# Design review: an antibody Fv against an Acidianus HEPN domain-containing protein

The surface this Fv covers is helical, formed by stretches near the two ends of the target chain, and it mixes hydrophobic, polar and charged side chains. The target is a HEPN domain-containing protein from Acidianus, and the sequence may represent just one domain of it.

Target: MNTSSLASEFILRSLRNLKEAREAYDDGDKYYTLIRLNECLSNISNAILALYGVYLIEGDPISSLGYLIETRDLDEKSKSLILEIQELERNINVINYFDESSLKSPSVLARDKDLGSFLEKVTKIFEIVQNIFDEFHP

Starting Fv: VH: DVKLVESGGGLVKPGGSLKLSCAASGFAFHIRWMSWVRQTPEKRLEWVAIIEHDGGEKYYSDSVKGRFTISRDNAKNTLYLQMSSLKSEDTAMYYCTRLGVSAGGYLYIDYWGQGTSVTVSS VL: DIQMTQSPASLSASVGETVTITCRASGNIRSVLAWYQQKQGKSPQLLVYNANRLKDGVPSRFSGSGSGTQYSLKINSLQPEDFGSYYCQHYYSYPWTFGGGTKLEIK

Predicted complex (target, then binder):
Amino acid sequence: MNTSSLASEFILRSLRNLKEAREAYDDGDKYYTLIRLNECLSNISNAILALYGVYLIEGDPISSLGYLIETRDLDEKSKSLILEIQELERNINVINYFDESSLKSPSVLARDKDLGSFLEKVTKIFEIVQNIFDEFHP
Amino acid sequence: DVKLVESGGGLVKPGGSLKLSCAASGFAFHIRWMSWVRQTPEKRLEWVAIIEHDGGEKYYSDSVKGRFTISRDNAKNTLYLQMSSLKSEDTAMYYCTRLGVSAGGYLYIDYWGQGTSVTVSS
Amino acid sequence: DIQMTQSPASLSASVGETVTITCRASGNIRSVLAWYQQKQGKSPQLLVYNANRLKDGVPSRFSGSGSGTQYSLKINSLQPEDFGSYYCQHYYSYPWTFGGGTKLEIK
């Protein structure tokens, strides 16, 4: 499988996720906003993995980015990007917005300000990865 | 370096047709939304049409809807604008534009081409 | 449809002066706004997106500001290369619309 073709597929999936997250955010659907942002980060992570020739691995692509840090000679920008993706995923994981003992859900626990900030951060990460992909495919 | 080079402009009579092309290089064309924007002789900028990376979604301004068709060939890194039923008010410099994603997932113009001139005159 | 009203339509200034160009949207565009520069005989170039984010390579003497329906582009300490036309544009919803432009001329 061509790594360029695989990476481009994941970038395009992440763009779709980002648009859907924005739509959910505008509709006030906090659960779907979180889900789509998480999917976006997963697809971004798979795009990065594909650029380095790491093909689809079972499990979590976001945690699998650590494999690149361990096995590749990444510059500080790429390392920082991976760490930022991993930290952001921990903050946007939908499980953080359920509390069955208090009967609270994403519609109660997730604030519009926080979701807006997450949407901006994921968008910035997407822009960075898209530019990295442009450099790989002159 | 991002490069967008339009061609296919010229003089055409009202009711005529013209097909514009935009050759793209220096970036991953097949993952980018693209658009056309025109500049009238009065120097007003008007959005014309936008196309999704794979041609799935297309949107048009009301002034060209039903007369213009935006399309792309990702194998050739080329964007097109098929113009039909041309009117004098379609006289403009036509710019090919590349889109980036801003905060909130909105698409903005990050690069403009050189432009190609279209004159619709009797 | 959201309309963009840009002012002034023309402006004369000297090198070294500071100028401000404004745009008003007919509805809330939530900072989803860009500014373009068009030098004489050239195509437009992006200066600012998301109301206040400078495109890479744009000099820091340019700055964008505003929210809601009111937006401004400020150019500090004008340089000879800054003369030309400036346009605002919202990309919040379709149709995208542009301001009428501001021609900045040397005094």

Structures and binding changes alike are computed rather than measured, the changes coming from a model's assessment of each variant's interface. Numbering runs sequentially along each chain, following no antibody scheme. Binder residues are marked VH or VL. The starting design is the first running best, and the model cannot place it reliably on the target.

## VL p.Arg53Tyr

This edit exchanges a positive charge in CDR-L2 for an aromatic ring, at a position with no assignable contacts. Introducing it decreases predicted affinity. The mutant also lacks a reliable placement, so no contact explains the drop, and the starting design stays.

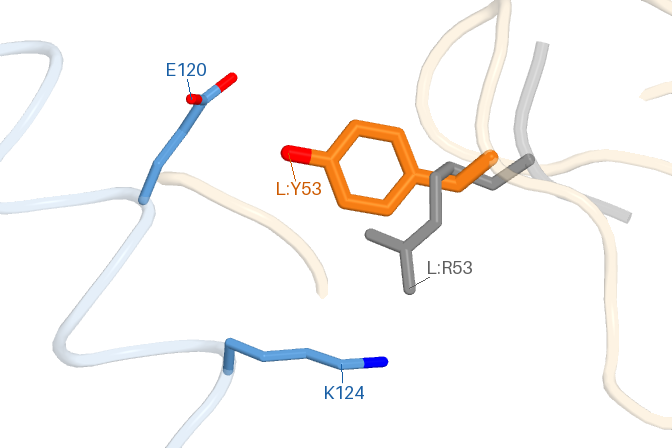
VL p.Arg53Tyr with target Glu120 and Lys124; in the close-ups, the old side chain is gray, the new one orange and target residues blue. The close-ups each come from a single predicted structure, whose polar contacts are dashed; the discussion ignores those that don't recur across predictions.

## VH p.Ser102Arg

A small CDR-H3 serine, its partners likewise unknown, becomes long and cationic. The mutant underperforms the running best in the prediction. Its docking remains uncertain, leaving no structural explanation, and the edit is dropped.

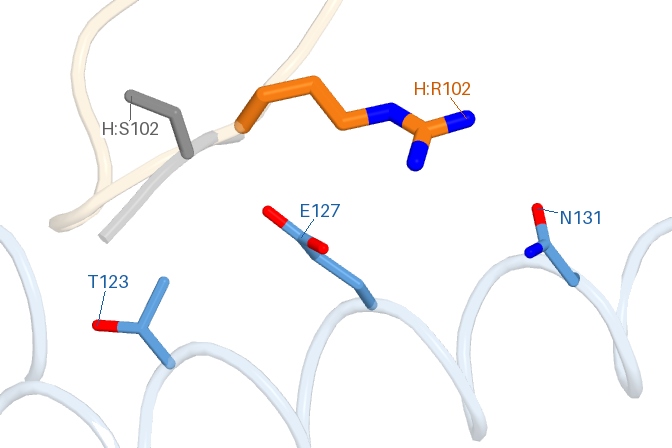
VH p.Ser102Arg with target Thr123, Glu127 and Asn131.

## VH p.Ile31Leu

This CDR-H1 edit keeps the size and hydrophobicity of an isoleucine with no defined contacts, but moves its branch point away from the backbone. Per the model, it probably boosts affinity. The Fv now takes a definite position, with VH Leu31 against target Ser8, Ile11, Leu12 and Phe133. Because the two residues are isomers, shape is the likely difference: leucine may fit this largely hydrophobic patch where a β-branched side chain does not. The edit is carried forward.

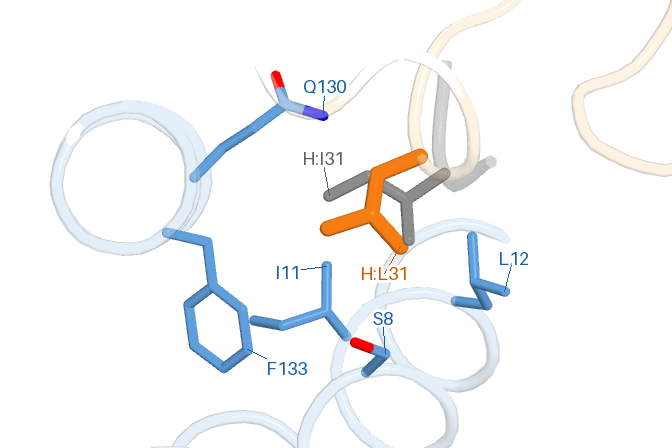
VH p.Ile31Leu with target Ser8, Ile11, Leu12, Gln130 and Phe133.

## VH p.Gly26Pro

VH Gly26, in CDR-H1, only grazes target Asp134 and His137. Bearing proline here, the binder is predicted to bind less strongly, and its placement becomes uncertain again. With so little direct contact at stake, the likelier cause is that proline restricts the backbone and disturbs the loop carrying VH Leu31. Glycine stays.

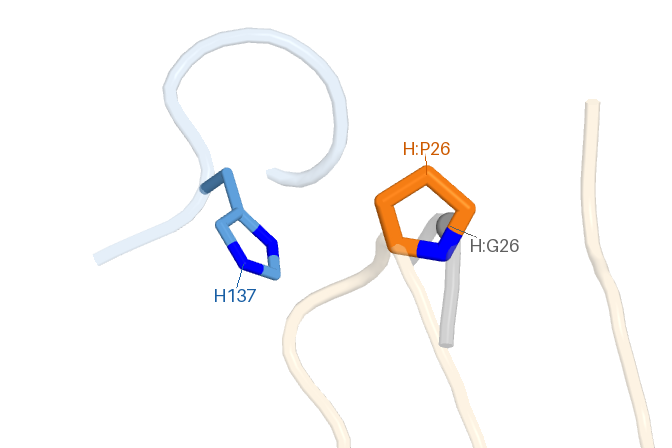
VH p.Gly26Pro with target His137.

## VH p.Ala28Arg + p.His30Tyr + p.His53Val

VH Ala28 makes a backbone hydrogen bond to target Asp134 and rests against His137. VH His30 hydrogen-bonds to target Ser8, and VH His53, in CDR-H2, lies against target Leu12. The triple mutant is predicted to grip the target far less tightly, and no dependable docking survives. Added bulk in CDR-H1 or reduced cover for target Leu12 could be responsible, but the edits cannot be separated. None is kept.

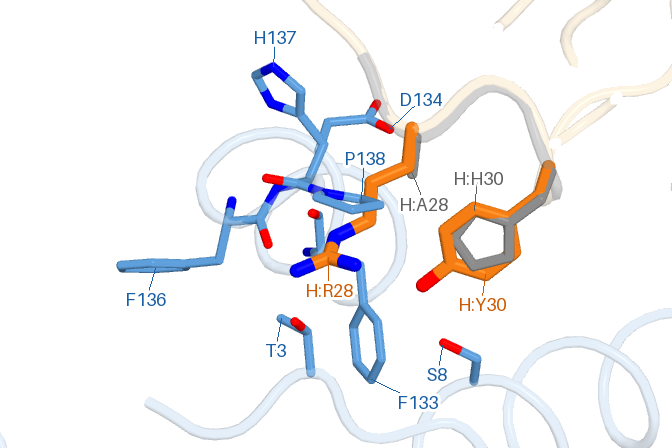
VH p.Ala28Arg + p.His30Tyr, laid onto the earlier design's pose, with target Thr3, Ser8, Phe133, Asp134, Phe136, His137 and Pro138.

## VH p.His30Met

Here the histidine that hydrogen-bonds to target Ser8 is replaced alone. Introducing methionine sharply decreases predicted affinity, and the model can no longer settle the Fv on the target. Methionine has no side-chain donor and is a poor acceptor, which suggests that this position needs a polar partner for the serine hydroxyl. The edit is dropped.

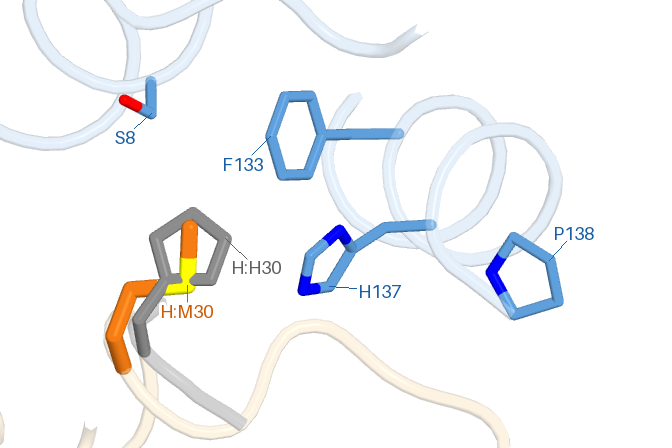
VH p.His30Met with target Ser8, Phe133, His137 and Pro138.

## VH p.Gly104Ile

VH Gly104, in CDR-H3, hydrogen-bonds through its backbone to target Arg22 and Thr123. The isoleucine mutant falls far short of the running best in the prediction and has no reliable placement. A backbone this close to the target probably leaves no room for a branched side chain, and the loop may also need a conformation that glycine adopts most easily. Glycine stays.

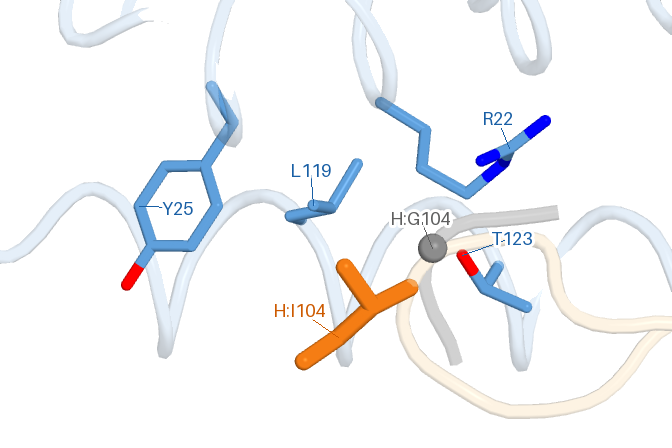
VH p.Gly104Ile with target Arg22, Tyr25, Leu119 and Thr123.

## VH p.Ala103Asn

The neighboring VH Ala103 makes only glancing contact with target Glu120 and Thr123. Per the model, asparagine here probably raises affinity. VH Asn103 brushes the same residues as well as target Arg22. Elsewhere, VH Arg32 gains a hydrogen bond to target Asn131, while VL Arg53 comes near the like-charged target Lys124. An amide is a reasonable match for these polar surroundings, but its own contacts are too light to explain the gain, which may come from a small resettling of the Fv. The edit is carried forward.

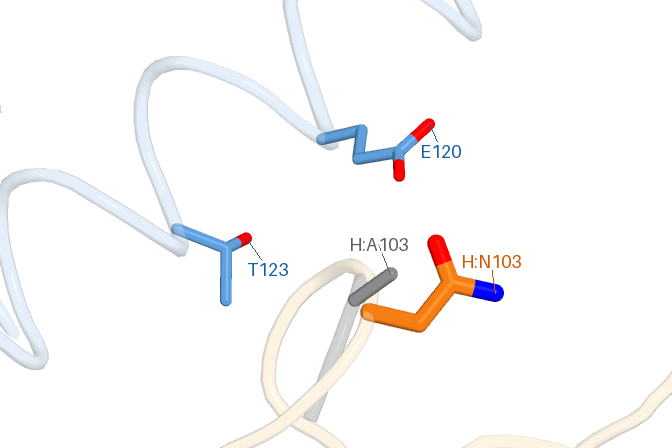
VH p.Ala103Asn with target Glu120 and Thr123.

## VL p.Arg53Tyr with VH Leu31 and Asn103 in place

In this background, VL Arg53 forms a salt bridge with target Glu120 while sitting close to Lys124. Bearing tyrosine instead, the binder is predicted to bind with about the same strength. The ring merely skims both target residues, so losing an attraction and a repulsion together may roughly cancel. The same edit was unfavorable in the starting design, showing that an outcome can depend on its background. Arginine stays.

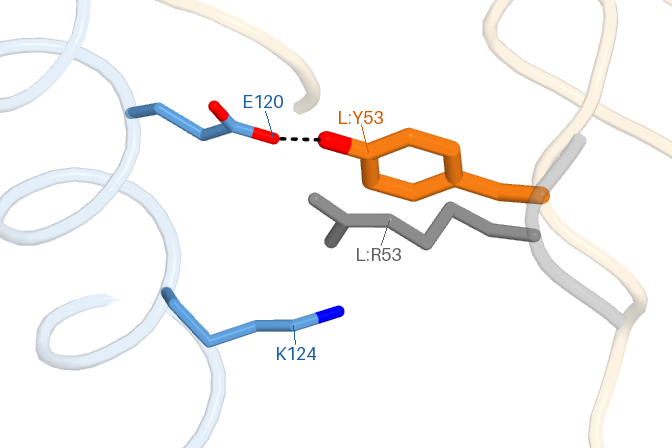
VL p.Arg53Tyr with target Glu120 and Lys124.

## VH p.Gly104His

In the running best, the backbone of VH Gly104 hydrogen-bonds to target Thr123. The histidine form is modelled to grip far less tightly, and its position on the target becomes uncertain. A polar ring thus fails as the aliphatic isoleucine did, pointing to space or backbone geometry rather than polarity as the constraint. The edit is dropped.

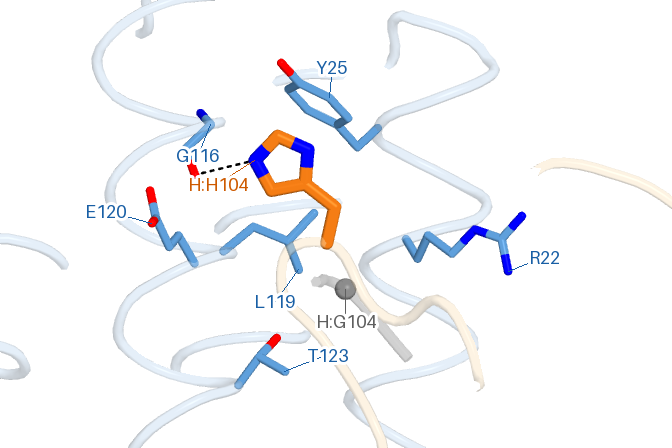
VH p.Gly104His with target Arg22, Tyr25, Gly116, Leu119, Glu120 and Thr123.

## VH p.Leu31Phe

VH Leu31 nestles against target Ser8, Ile11, Leu12 and Phe133, and its backbone hydrogen-bonds to Gln130. Introducing phenylalanine greatly decreases predicted affinity and leaves no dependable docking. Together with the isoleucine result, this suggests that hydrophobicity alone is insufficient: the rigid ring is probably too large, and isoleucine branched in an awkward place. Leucine stays.

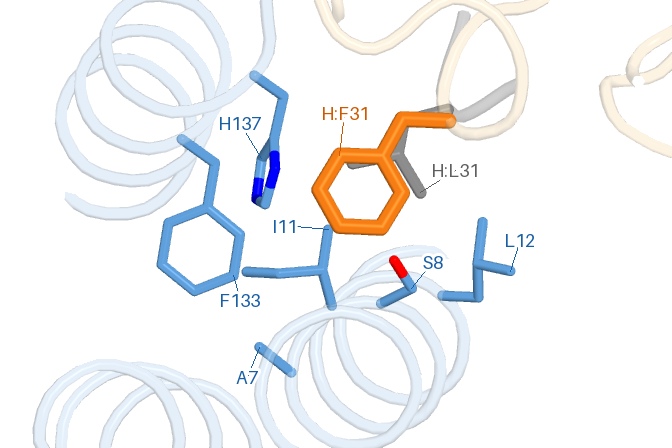
VH p.Leu31Phe with target Ala7, Ser8, Ile11, Leu12, Phe133 and His137.

## VH p.Gly105Tyr

VH Gly105, in CDR-H3, is in marginal contact with target Leu18, Lys19 and Thr123. The tyrosine mutant outperforms the running best by a wide predicted margin. Its ring lies across target Leu15, Leu18, Lys19 and Arg22, probably covering hydrophobic surface that glycine left open, including the aliphatic stems of the lysine and arginine.

Other contacts shift too. VH Val101 moves from target Leu15 to Thr123, VH Tyr108 settles against target Glu127, and VH Arg32 loses a hydrogen bond to target Gln130. Adjacent glycines can evidently play very different roles. The edit is carried forward.

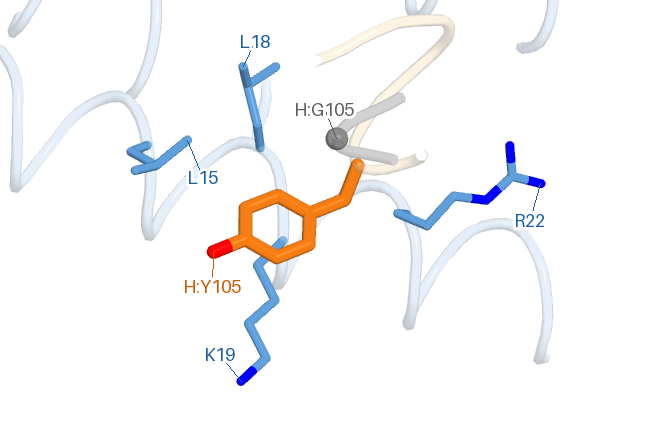
VH p.Gly105Tyr with target Leu15, Leu18, Lys19 and Arg22.

## VH p.Ser102Gly

VH Ser102 only brushes target Glu120 and Thr123. Per the model, glycine here probably lowers affinity. It makes faint contact with target Thr123 and Glu127, while the loop loses backbone hydrogen bonds from VH Asn103 to target Arg22 and from VH Gly104 to target Thr123. VH Val101 also comes away from that threonine.

New contacts do not compensate: VH Glu52 forms a salt bridge with target Lys19, VH His53 meets target Leu15, and VH Asn103 meets target Glu120. Serine may help hold the loop's shape, a role that neither flexible glycine nor bulky arginine would necessarily fill. It stays.

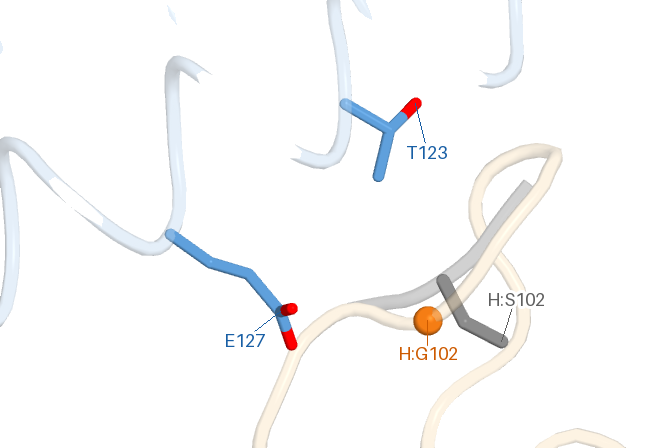
VH p.Ser102Gly with target Thr123 and Glu127.

## VH p.His30Arg + VH p.Leu107Phe + VL p.Tyr49Asp

VH His30 hydrogen-bonds to target Ser8, VH Leu107 in CDR-H3 has no consistent target contact, and the framework residue VL Tyr49 grazes target Glu127. Bearing all three substitutions, the binder is predicted to bind more strongly.

VH Arg30 preserves the bond to target Ser8, consistent with a need for hydrogen bonding there. VH Phe107 lightly touches target Leu15, and VL Asp49 has no lasting contact. Elsewhere, VL Arg53 gains a salt bridge with target Glu127, although VH Asp110 now approaches that same negative charge and VH Tyr105 loses its packing with target Leu18. The salt bridge may contribute, but no single edit can be credited. All three are carried forward.

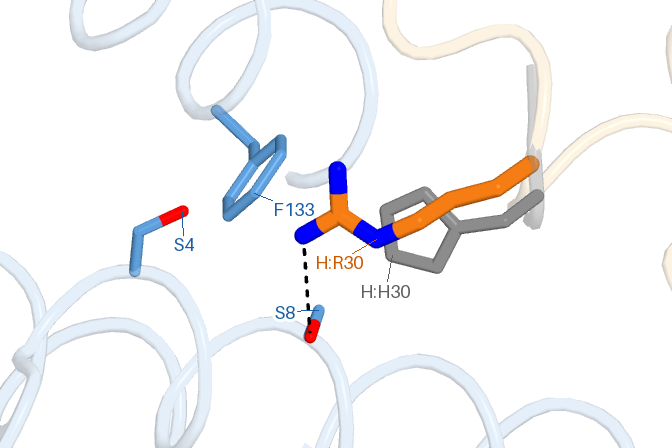
VH p.His30Arg with target Ser4, Ser8 and Phe133.

## VH p.Tyr105Phe

VH Tyr105 rests on target Leu15, Lys19 and Arg22, and this edit removes only its hydroxyl. The phenylalanine form is expected to grip about as tightly as the running best. It keeps the same contacts, suggesting that the ring supplies the benefit. Tyrosine stays.

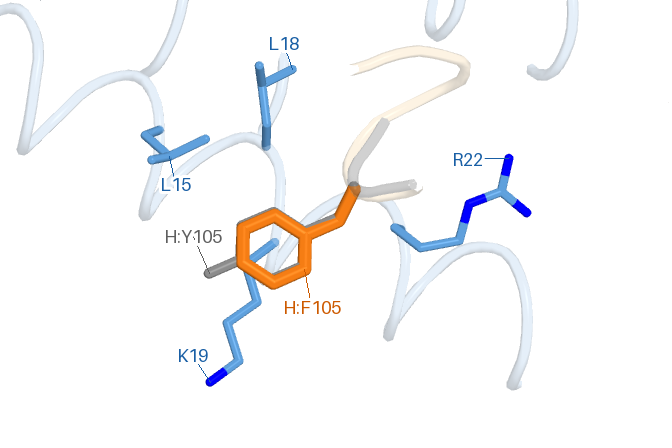
VH p.Tyr105Phe with target Leu15, Leu18, Lys19 and Arg22.

## The resulting design

The overall best combines VH p.His30Arg + p.Ile31Leu + p.Ala103Asn + p.Gly105Tyr + p.Leu107Phe with VL p.Tyr49Asp. It is predicted to bind far better than the start, and its interface is modelled with confidence.

Final Fv: VH: DVKLVESGGGLVKPGGSLKLSCAASGFAFRLRWMSWVRQTPEKRLEWVAIIEHDGGEKYYSDSVKGRFTISRDNAKNTLYLQMSSLKSEDTAMYYCTRLGVSNGYYFYIDYWGQGTSVTVSS VL: DIQMTQSPASLSASVGETVTITCRASGNIRSVLAWYQQKQGKSPQLLVDNANRLKDGVPSRFSGSGSGTQYSLKINSLQPEDFGSYYCQHYYSYPWTFGGGTKLEIK

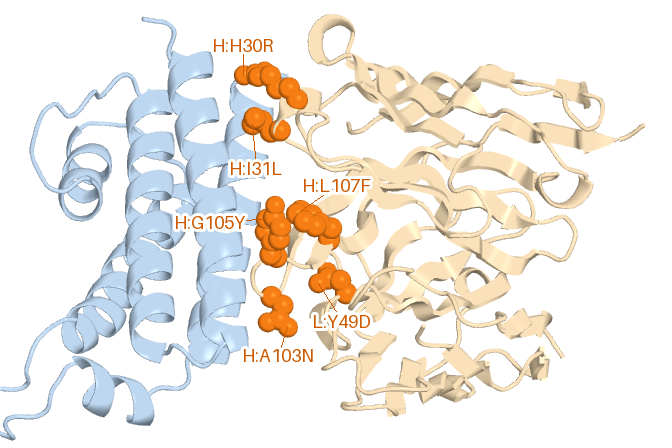
The whole final complex, with the target pale blue, the binder pale orange and side chains that differ from the start as orange spheres.

## What this target wants from a binder

The predictions favor two hydrophobic anchors. One is leucine at VH 31, fitted against target Ser8, Ile11, Leu12 and Phe133. The other is an aromatic ring at VH 105, either tyrosine or phenylalanine, across target Leu15, Lys19 and Arg22. VH Ala28, His53, Val101 and Tyr106 add packing around them.

The favored polar contacts are histidine or arginine at VH 30 for target Ser8, and asparagine at VH 103, which in the final model hydrogen-bonds to target Arg22. Glycine at VH 104 brings the backbone to target Thr123. The final model also pairs VH Arg32 with target Asn131, VH Glu57 with target Lys19, and both VH Tyr108 and VL Arg53 with target Glu127. The nearness of VH Asp110 to that glutamate is an untested liability.

The predictions argue against bulk at VH 104, isoleucine or phenylalanine at VH 31, methionine at VH 30, proline at VH 26, and replacing VH Ser102 with glycine or arginine. They favor filling open hydrophobic surface while preserving the loop shapes that hold the backbone hydrogen bonds in place.